Engineer: The target is the damage-inducible protein DinB from Actinomycetota, possibly a single domain of it: MADLKPPRFALGERETLLALLQYQRDSLVRKVAQLPADAERLRLVPSETTLLWLVEHLAWAELLWVSHRFAGRPLPASTPYDSLPAALAAYQQAWTTVDEIIVASDLDDLCLLTDEPVNLRWVLAHLLQETARHAGHADILRELIDGRTGR

The starting design is a 90-residue minibinder: MITKKYSKPITEEEAKSTARSIFEKYGVKAKKGKAAIINGNVAKLAQQIKLENFSEDALKAAEEIAEKLGASIKVVVGEKKVQFIFDLLQ

How does it sit?

Analyst: Its strands lie against a target loop. Binder K31, K80 and K81 form salt bridges with an acidic patch, target D106, D108 and D109. Binder Q48 and Q83 rest on target L110 and hydrogen-bond to the target backbone at L110 and C111, respectively, while binder V76 meets target P117. These structures and all the binding effects, however plausible, are computed rather than measured.

Engineer: In the binder, G33 has no stable target contact and G78 grazes target L110. Is binding lost with G33->P/G78->A?

Analyst: No, it's predicted to be preserved, and the starting design remains the parent sequence. Both substitutions are in loops. P33 stays uninvolved, while A78 sets its methyl against target L110 without evident benefit.

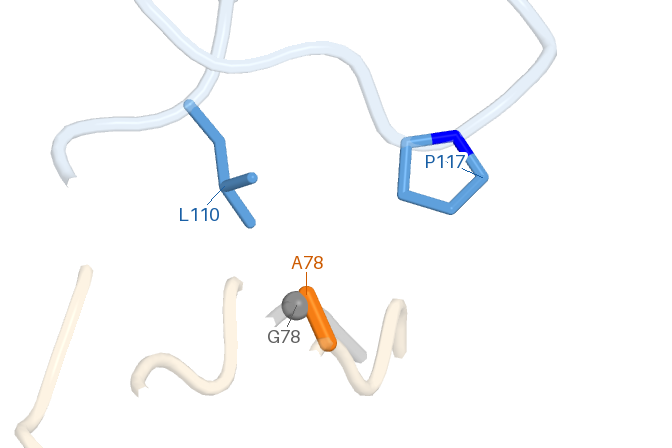
G78->A is shown with target L110 and P117, with the old side chain gray, the new one orange and target residues blue. In every panel, a dashed line is a polar contact in that particular model; the text goes by what most predictions agree on, which may be fewer bonds.

Engineer: Binder V77 brushes target P117, and K80 lies against target D108 in a salt bridge. Give me a call on V77->L/K80->A: keep, cut, or indifferent?

Analyst: Indifferent; predicted binding is flat. L77 remains marginal, and A80 still touches target D108 without the charge pairing, suggesting that this bridge is dispensable.

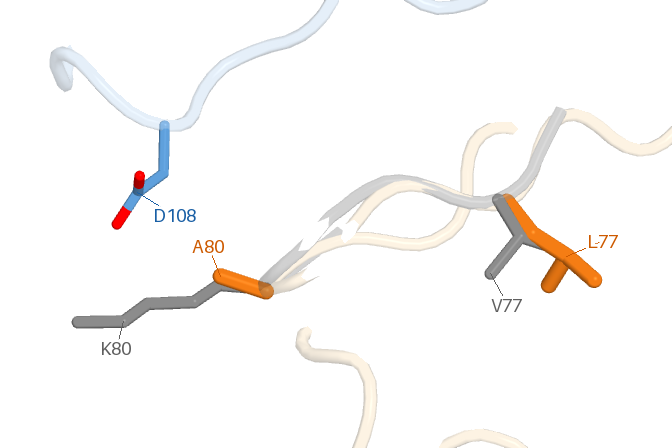
V77->L/K80->A is shown with target D108.

Engineer: Report the expected binding outcome of V77->I, at that same third-strand position near target P117.

Analyst: Likely comparable to the parent sequence. Isoleucine also only skims the proline, so its extra carbon probably has little to bury itself against.

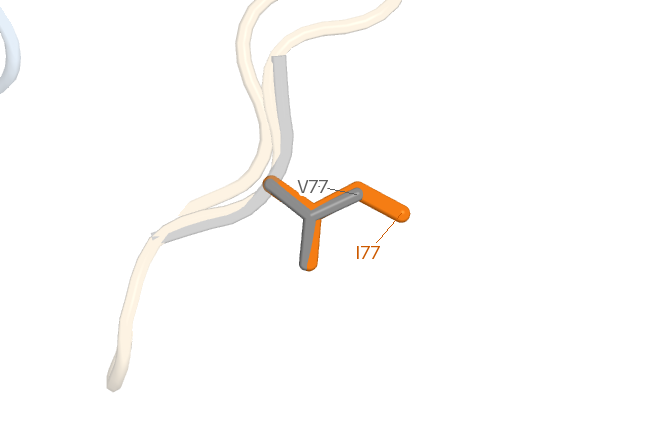
V77->I is shown with no target residue near enough to draw.

Engineer: Binder K81, on the fourth strand, bridges to target D106 and D109 and leans on target D108 and L110. Is binding lost with K81->H?

Analyst: Yes, predicted binding declines, and no reliable placement emerges. Histidine is shorter and mostly uncharged, so it probably cannot serve both aspartates.

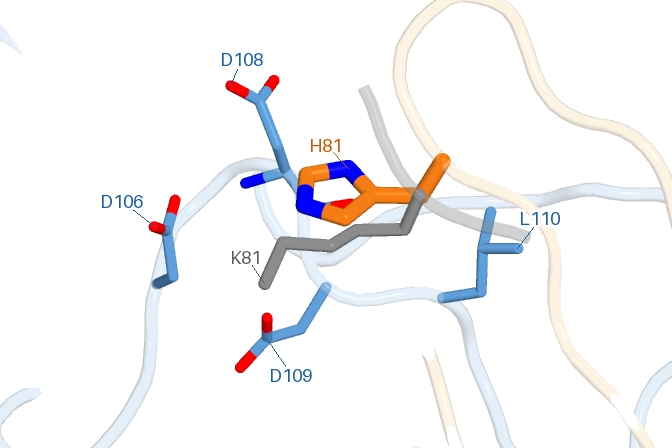
K81->H is shown with target D106, D108, D109 and L110.

Engineer: Binder K74, on the third strand, lightly contacts target T114 and D115. Keep, cut, or indifferent on K74->I?

Analyst: Indifferent; modelled binding is about level, though the binder shifts. I74 has no lasting contact. Binder A36 now meets target L112 and L113, and binder K44 hydrogen-bonds to the target backbone at L112. Meanwhile, binder K31 loses target D109 and binder Q48 loses target L110, so gains and losses may cancel.

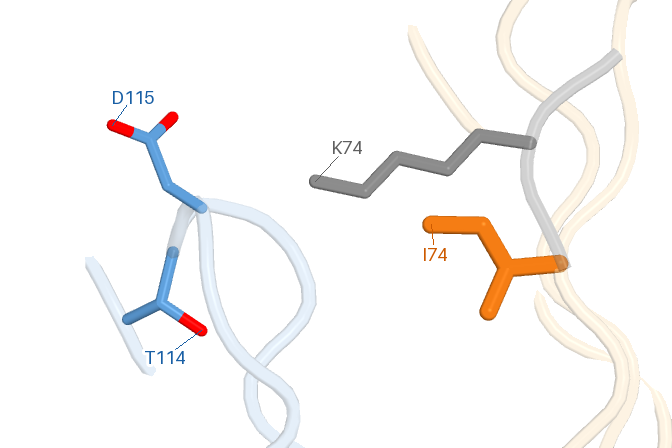
K74->I is shown with target T114 and D115.

Engineer: Binder Q83, on the fourth strand, touches target L110 and hydrogen-bonds to the target backbone at C111. Report the expected outcome of Q83->T.

Analyst: Binding is likely impaired relative to the parent sequence. The docking becomes uncertain, perhaps because short, branched threonine cannot reach as far as glutamine.

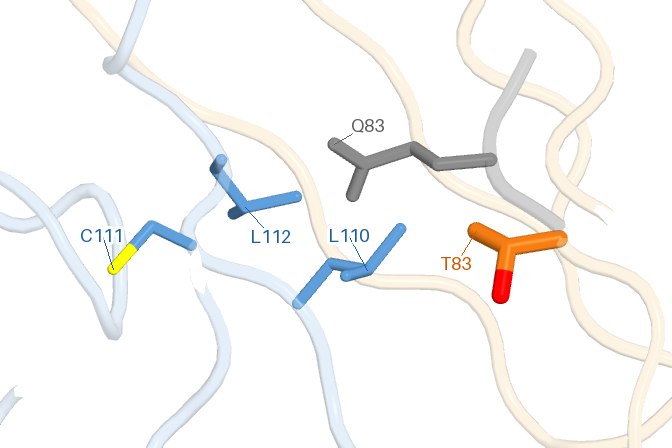
Q83->T is shown with target L110, C111 and L112.

Engineer: Is binding lost with G78->W, replacing the loop glycine that grazes target L110?

Analyst: Yes, it's predicted to decline, with no dependable bound arrangement. Alanine fits here, but an indole ring is probably too bulky.

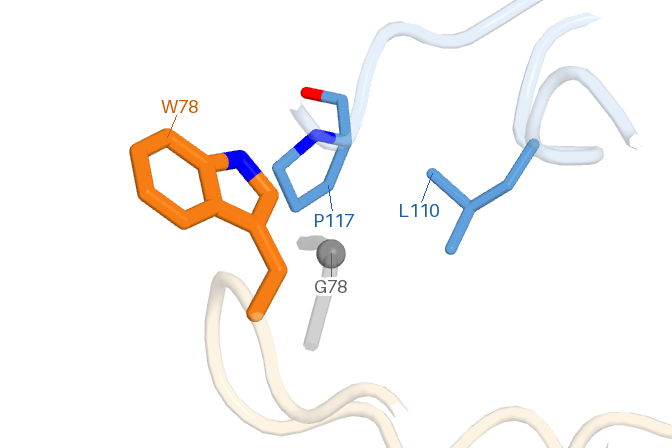
G78->W is shown with target L110 and P117.

Engineer: Binder K34, on the first strand, just reaches target L112. What's your call on K34->Y?

Analyst: Cut; computed binding worsens, and the binder's position is unresolved. Lysine's faint contact doesn't explain that, although a rigid ring may fit less easily than a flexible chain.

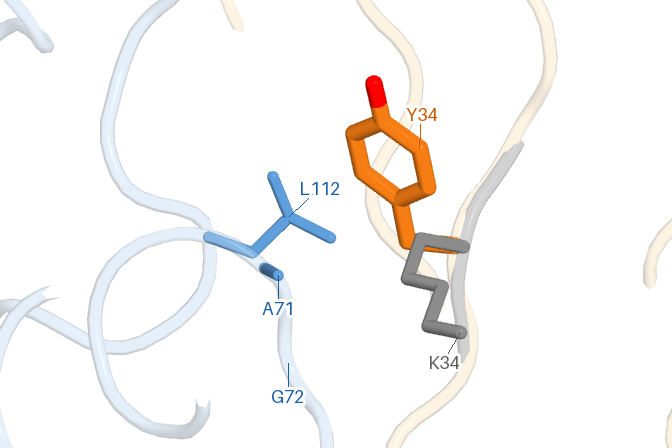
K34->Y is laid onto the earlier design's pose, with target A71, G72 and L112.

Engineer: Binder K81 pairs with target D106 and D109, while F86, on the same strand, has no regular target partner. Report the expected outcome of K81->R/F86->P.

Analyst: Likely weaker binding than the parent sequence, with no trustworthy pose. Arginine retains the charge, whereas proline removes a backbone hydrogen-bond donor and could disrupt the strand. That makes proline suspect, but this variant can't separate the two.

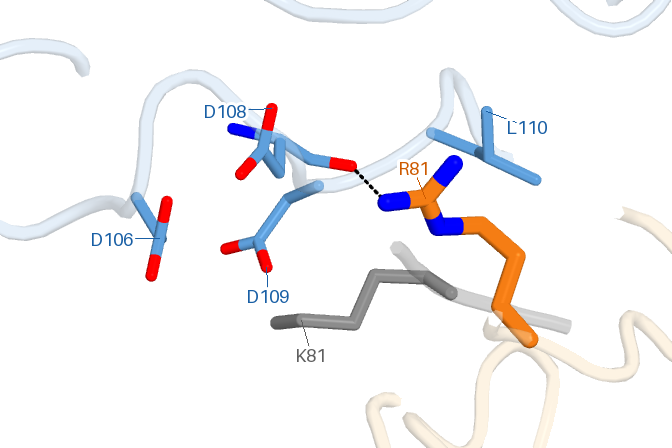
K81->R is shown with target D106, D108, D109 and L110.

Engineer: Binder A46, on the second strand, sits at the fringe of target L112. Is binding lost with A46->G?

Analyst: No, a large gain is predicted, and this variant becomes the parent sequence. G46 still only grazes target L112, but binder A36 now rests on target L113. Removing the methyl may let the sheet settle more snugly, though the contacts hardly explain so large an effect.

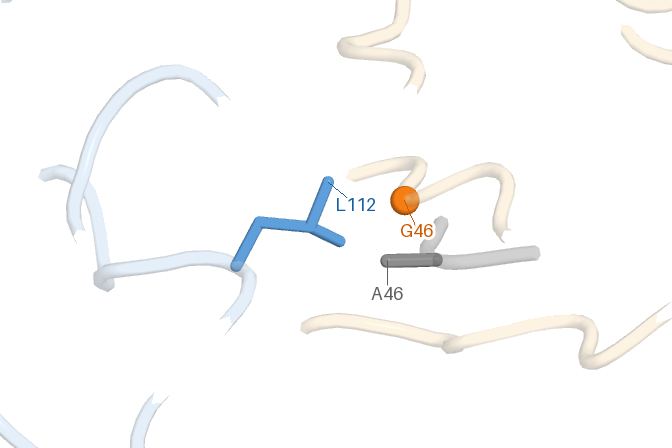
A46->G is shown with target L112.

Engineer: Binder Q83 still touches target L110 and bonds to the target backbone at C111. Keep, cut, or indifferent on Q83->L?

Analyst: Indifferent; expected binding is flat. Leucine keeps the packing without the hydrogen bond. Binder K34, which in this parent sequence hydrogen-bonds to the target backbone at F70 and L110, trades those bonds for packing against that phenylalanine. Given threonine's earlier decline, reach may matter more than polarity at binder position 83.

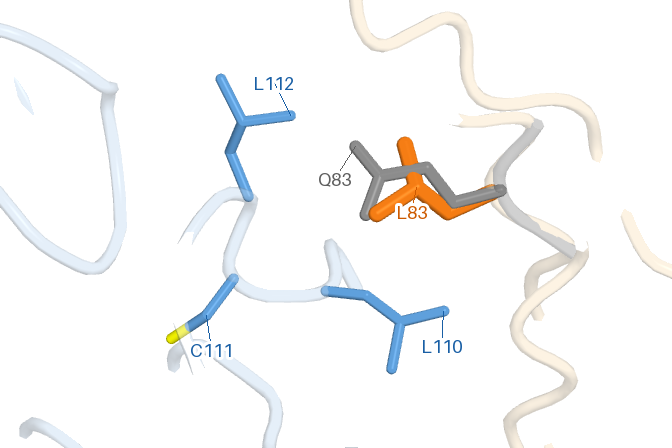
Q83->L is shown with target L110, C111 and L112.

Engineer: Binder K34 makes those backbone bonds, and its neighbour A35 skims target A71, G72 and L112. Report the expected outcome of K34->R/A35->P.

Analyst: Binding is likely impaired. Both new residues retain the old contacts, so those offer no explanation. Proline might strain the first strand, but this pair alone doesn't establish it.

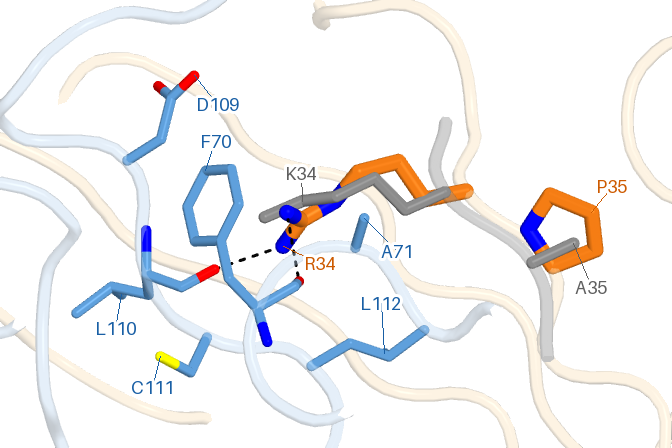
K34->R/A35->P is shown with target residues including F70, A71, L110 and L112.

Engineer: Binder G78 remains in glancing contact with target L110. Is binding lost with G78->M?

Analyst: Yes, predicted binding falls sharply, and no convincing placement remains. Flexible methionine joins tryptophan in faring poorly, suggesting there is room only for a small residue.

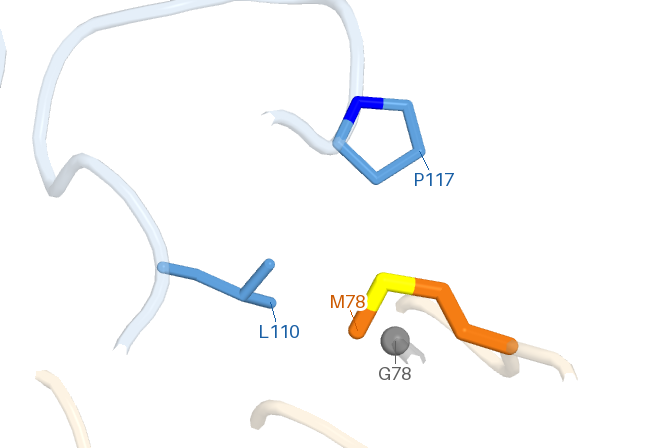
G78->M is shown with target L110 and P117.

Engineer: Binder Q48, on the second strand, lies against target D109 and L110 and bonds to that leucine's backbone. Binder Q83 contacts target L110 and C111. Your call on Q48->Y/Q83->L?

Analyst: Cut; modelled binding worsens. Y48 preserves glutamine's contacts, and L83 keeps only target L110. Binder K34 loses its backbone bonds, instead touching target F70 and A71 and forming a salt bridge with target D109. Since Q83->L alone is neutral, tyrosine's bulk is the likelier problem, by itself or alongside leucine.

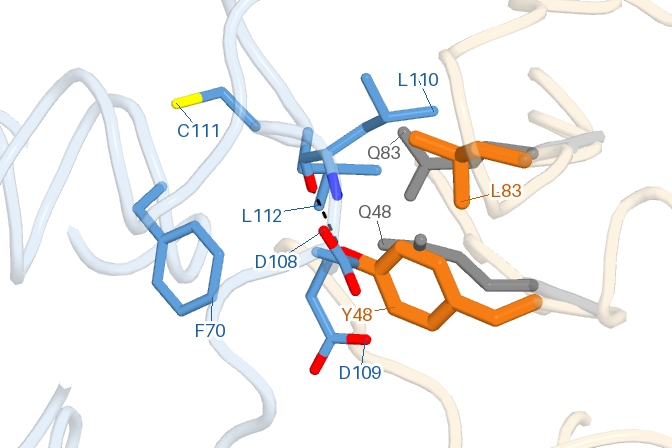
Q48->Y/Q83->L is shown with target residues including F70, D109, L110 and C111.

Engineer: Report the expected outcome of K34->R alone, replacing the lysine bonded to the target backbone at F70 and L110.

Analyst: Binding is likely comparable to the parent sequence. Arginine gives up those bonds and leans on target F70, perhaps an even trade. That implicates the proline in K34->R/A35->P, at least in that combination.

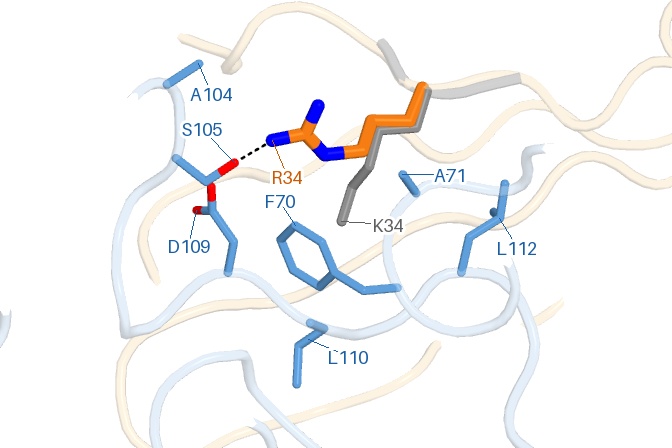
K34->R is shown with target residues including F70, A71, D109 and L110.

Engineer: Is binding lost with A35->L, where alanine lightly touches target A71, G72 and L112?

Analyst: No, it's predicted to hold. Leucine brushes the same residues plus target R73, while binder K34 swaps its bond to target F70 for packing. The added bulk apparently finds no pocket to fill.

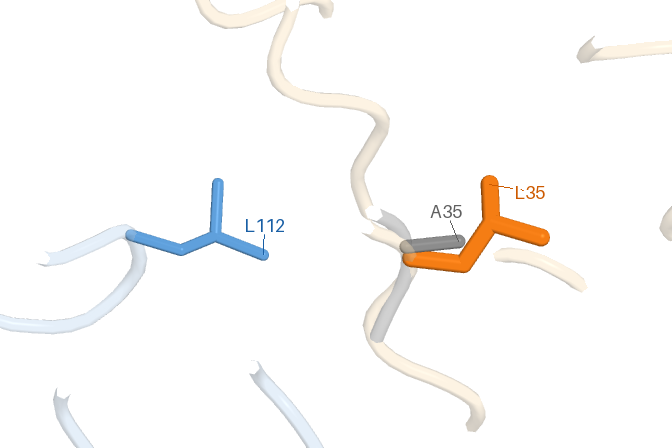
A35->L is shown with target L112.

Engineer: Binder I37, on the first strand, grazes target G72. Binder K81 bridges to target D106 and D109 and touches target D108. Keep, cut, or indifferent on I37->L/K81->R?

Analyst: Keep; predicted binding improves, and this becomes the parent sequence. L37 stays peripheral, while R81 retains lysine's contacts and adds packing against target L110. Arginine's broad charged group plausibly suits the aspartates, which would fit proline causing the decline with K81->R/F86->P. Still, neither new substitution appears alone, so the gain belongs to the pair.

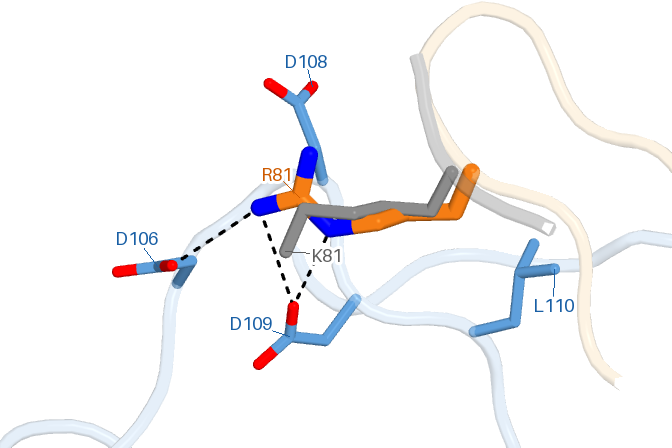
K81->R is shown with target D106, D108, D109 and L110.

Engineer: Binder E63, in the second helix, makes no persistent target contact. Report the expected outcome of E63->D.

Analyst: Binding is likely comparable, so the parent sequence stands. Aspartate keeps the charge and also stays off the interface, presumably changing little for the target.

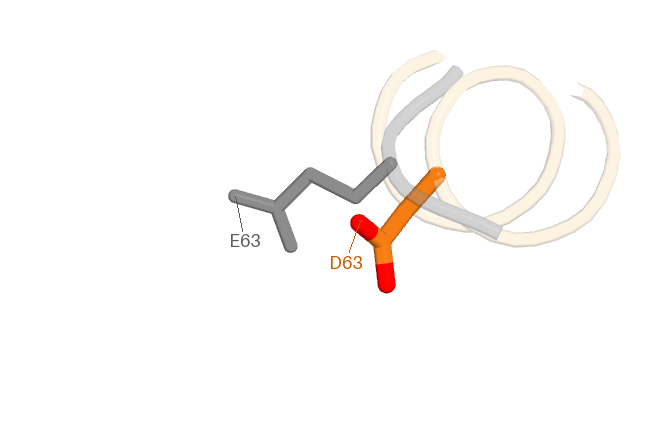
E63->D is shown with no target residue near enough to draw.

Engineer: Which design comes out best overall?

Analyst: The one carrying I37->L/A46->G/K81->R, predicted to bind far better than the start, with a confidently modelled interface: MITKKYSKPITEEEAKSTARSIFEKYGVKAKKGKAALINGNVAKLGQQIKLENFSEDALKAAEEIAEKLGASIKVVVGEKRVQFIFDLLQ

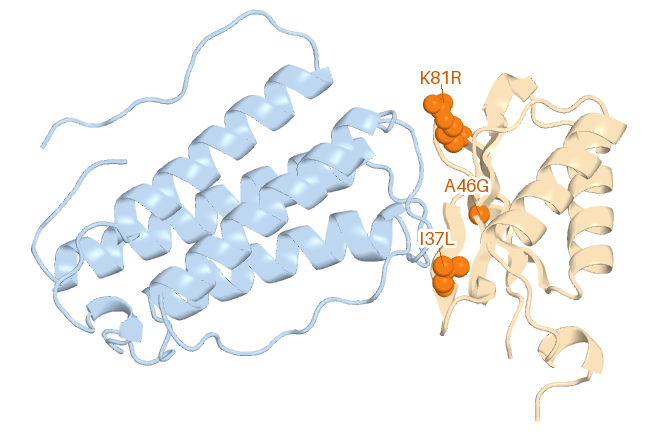
The whole final complex is shown with the target pale blue, the binder pale orange and side chains that differ from the start as orange spheres.

Engineer: What does this target want from a binder?

Analyst: The predictions favor long, positive side chains at binder positions 31 and 81, facing target D106 and D109. Around target L110, they favor glutamine at binder 48 and glutamine or leucine at 83, with lysine or arginine at 34 reaching target F70. Nonpolar binder residues extend the interface: A36 on target G72 and L113, I85 on target L112, and V76 on target P117. Binder K74 pairs with target D115 and binder K80 touches target D108, though both charges appear dispensable in the starting design.

Small residues matter too: the predictions favor glycine at binder 46 and glycine or alanine at 78. They argue against bulk at 78, histidine at 81, threonine at 83 and tyrosine at 34, and less directly against tyrosine at 48 and prolines within the binder's strands.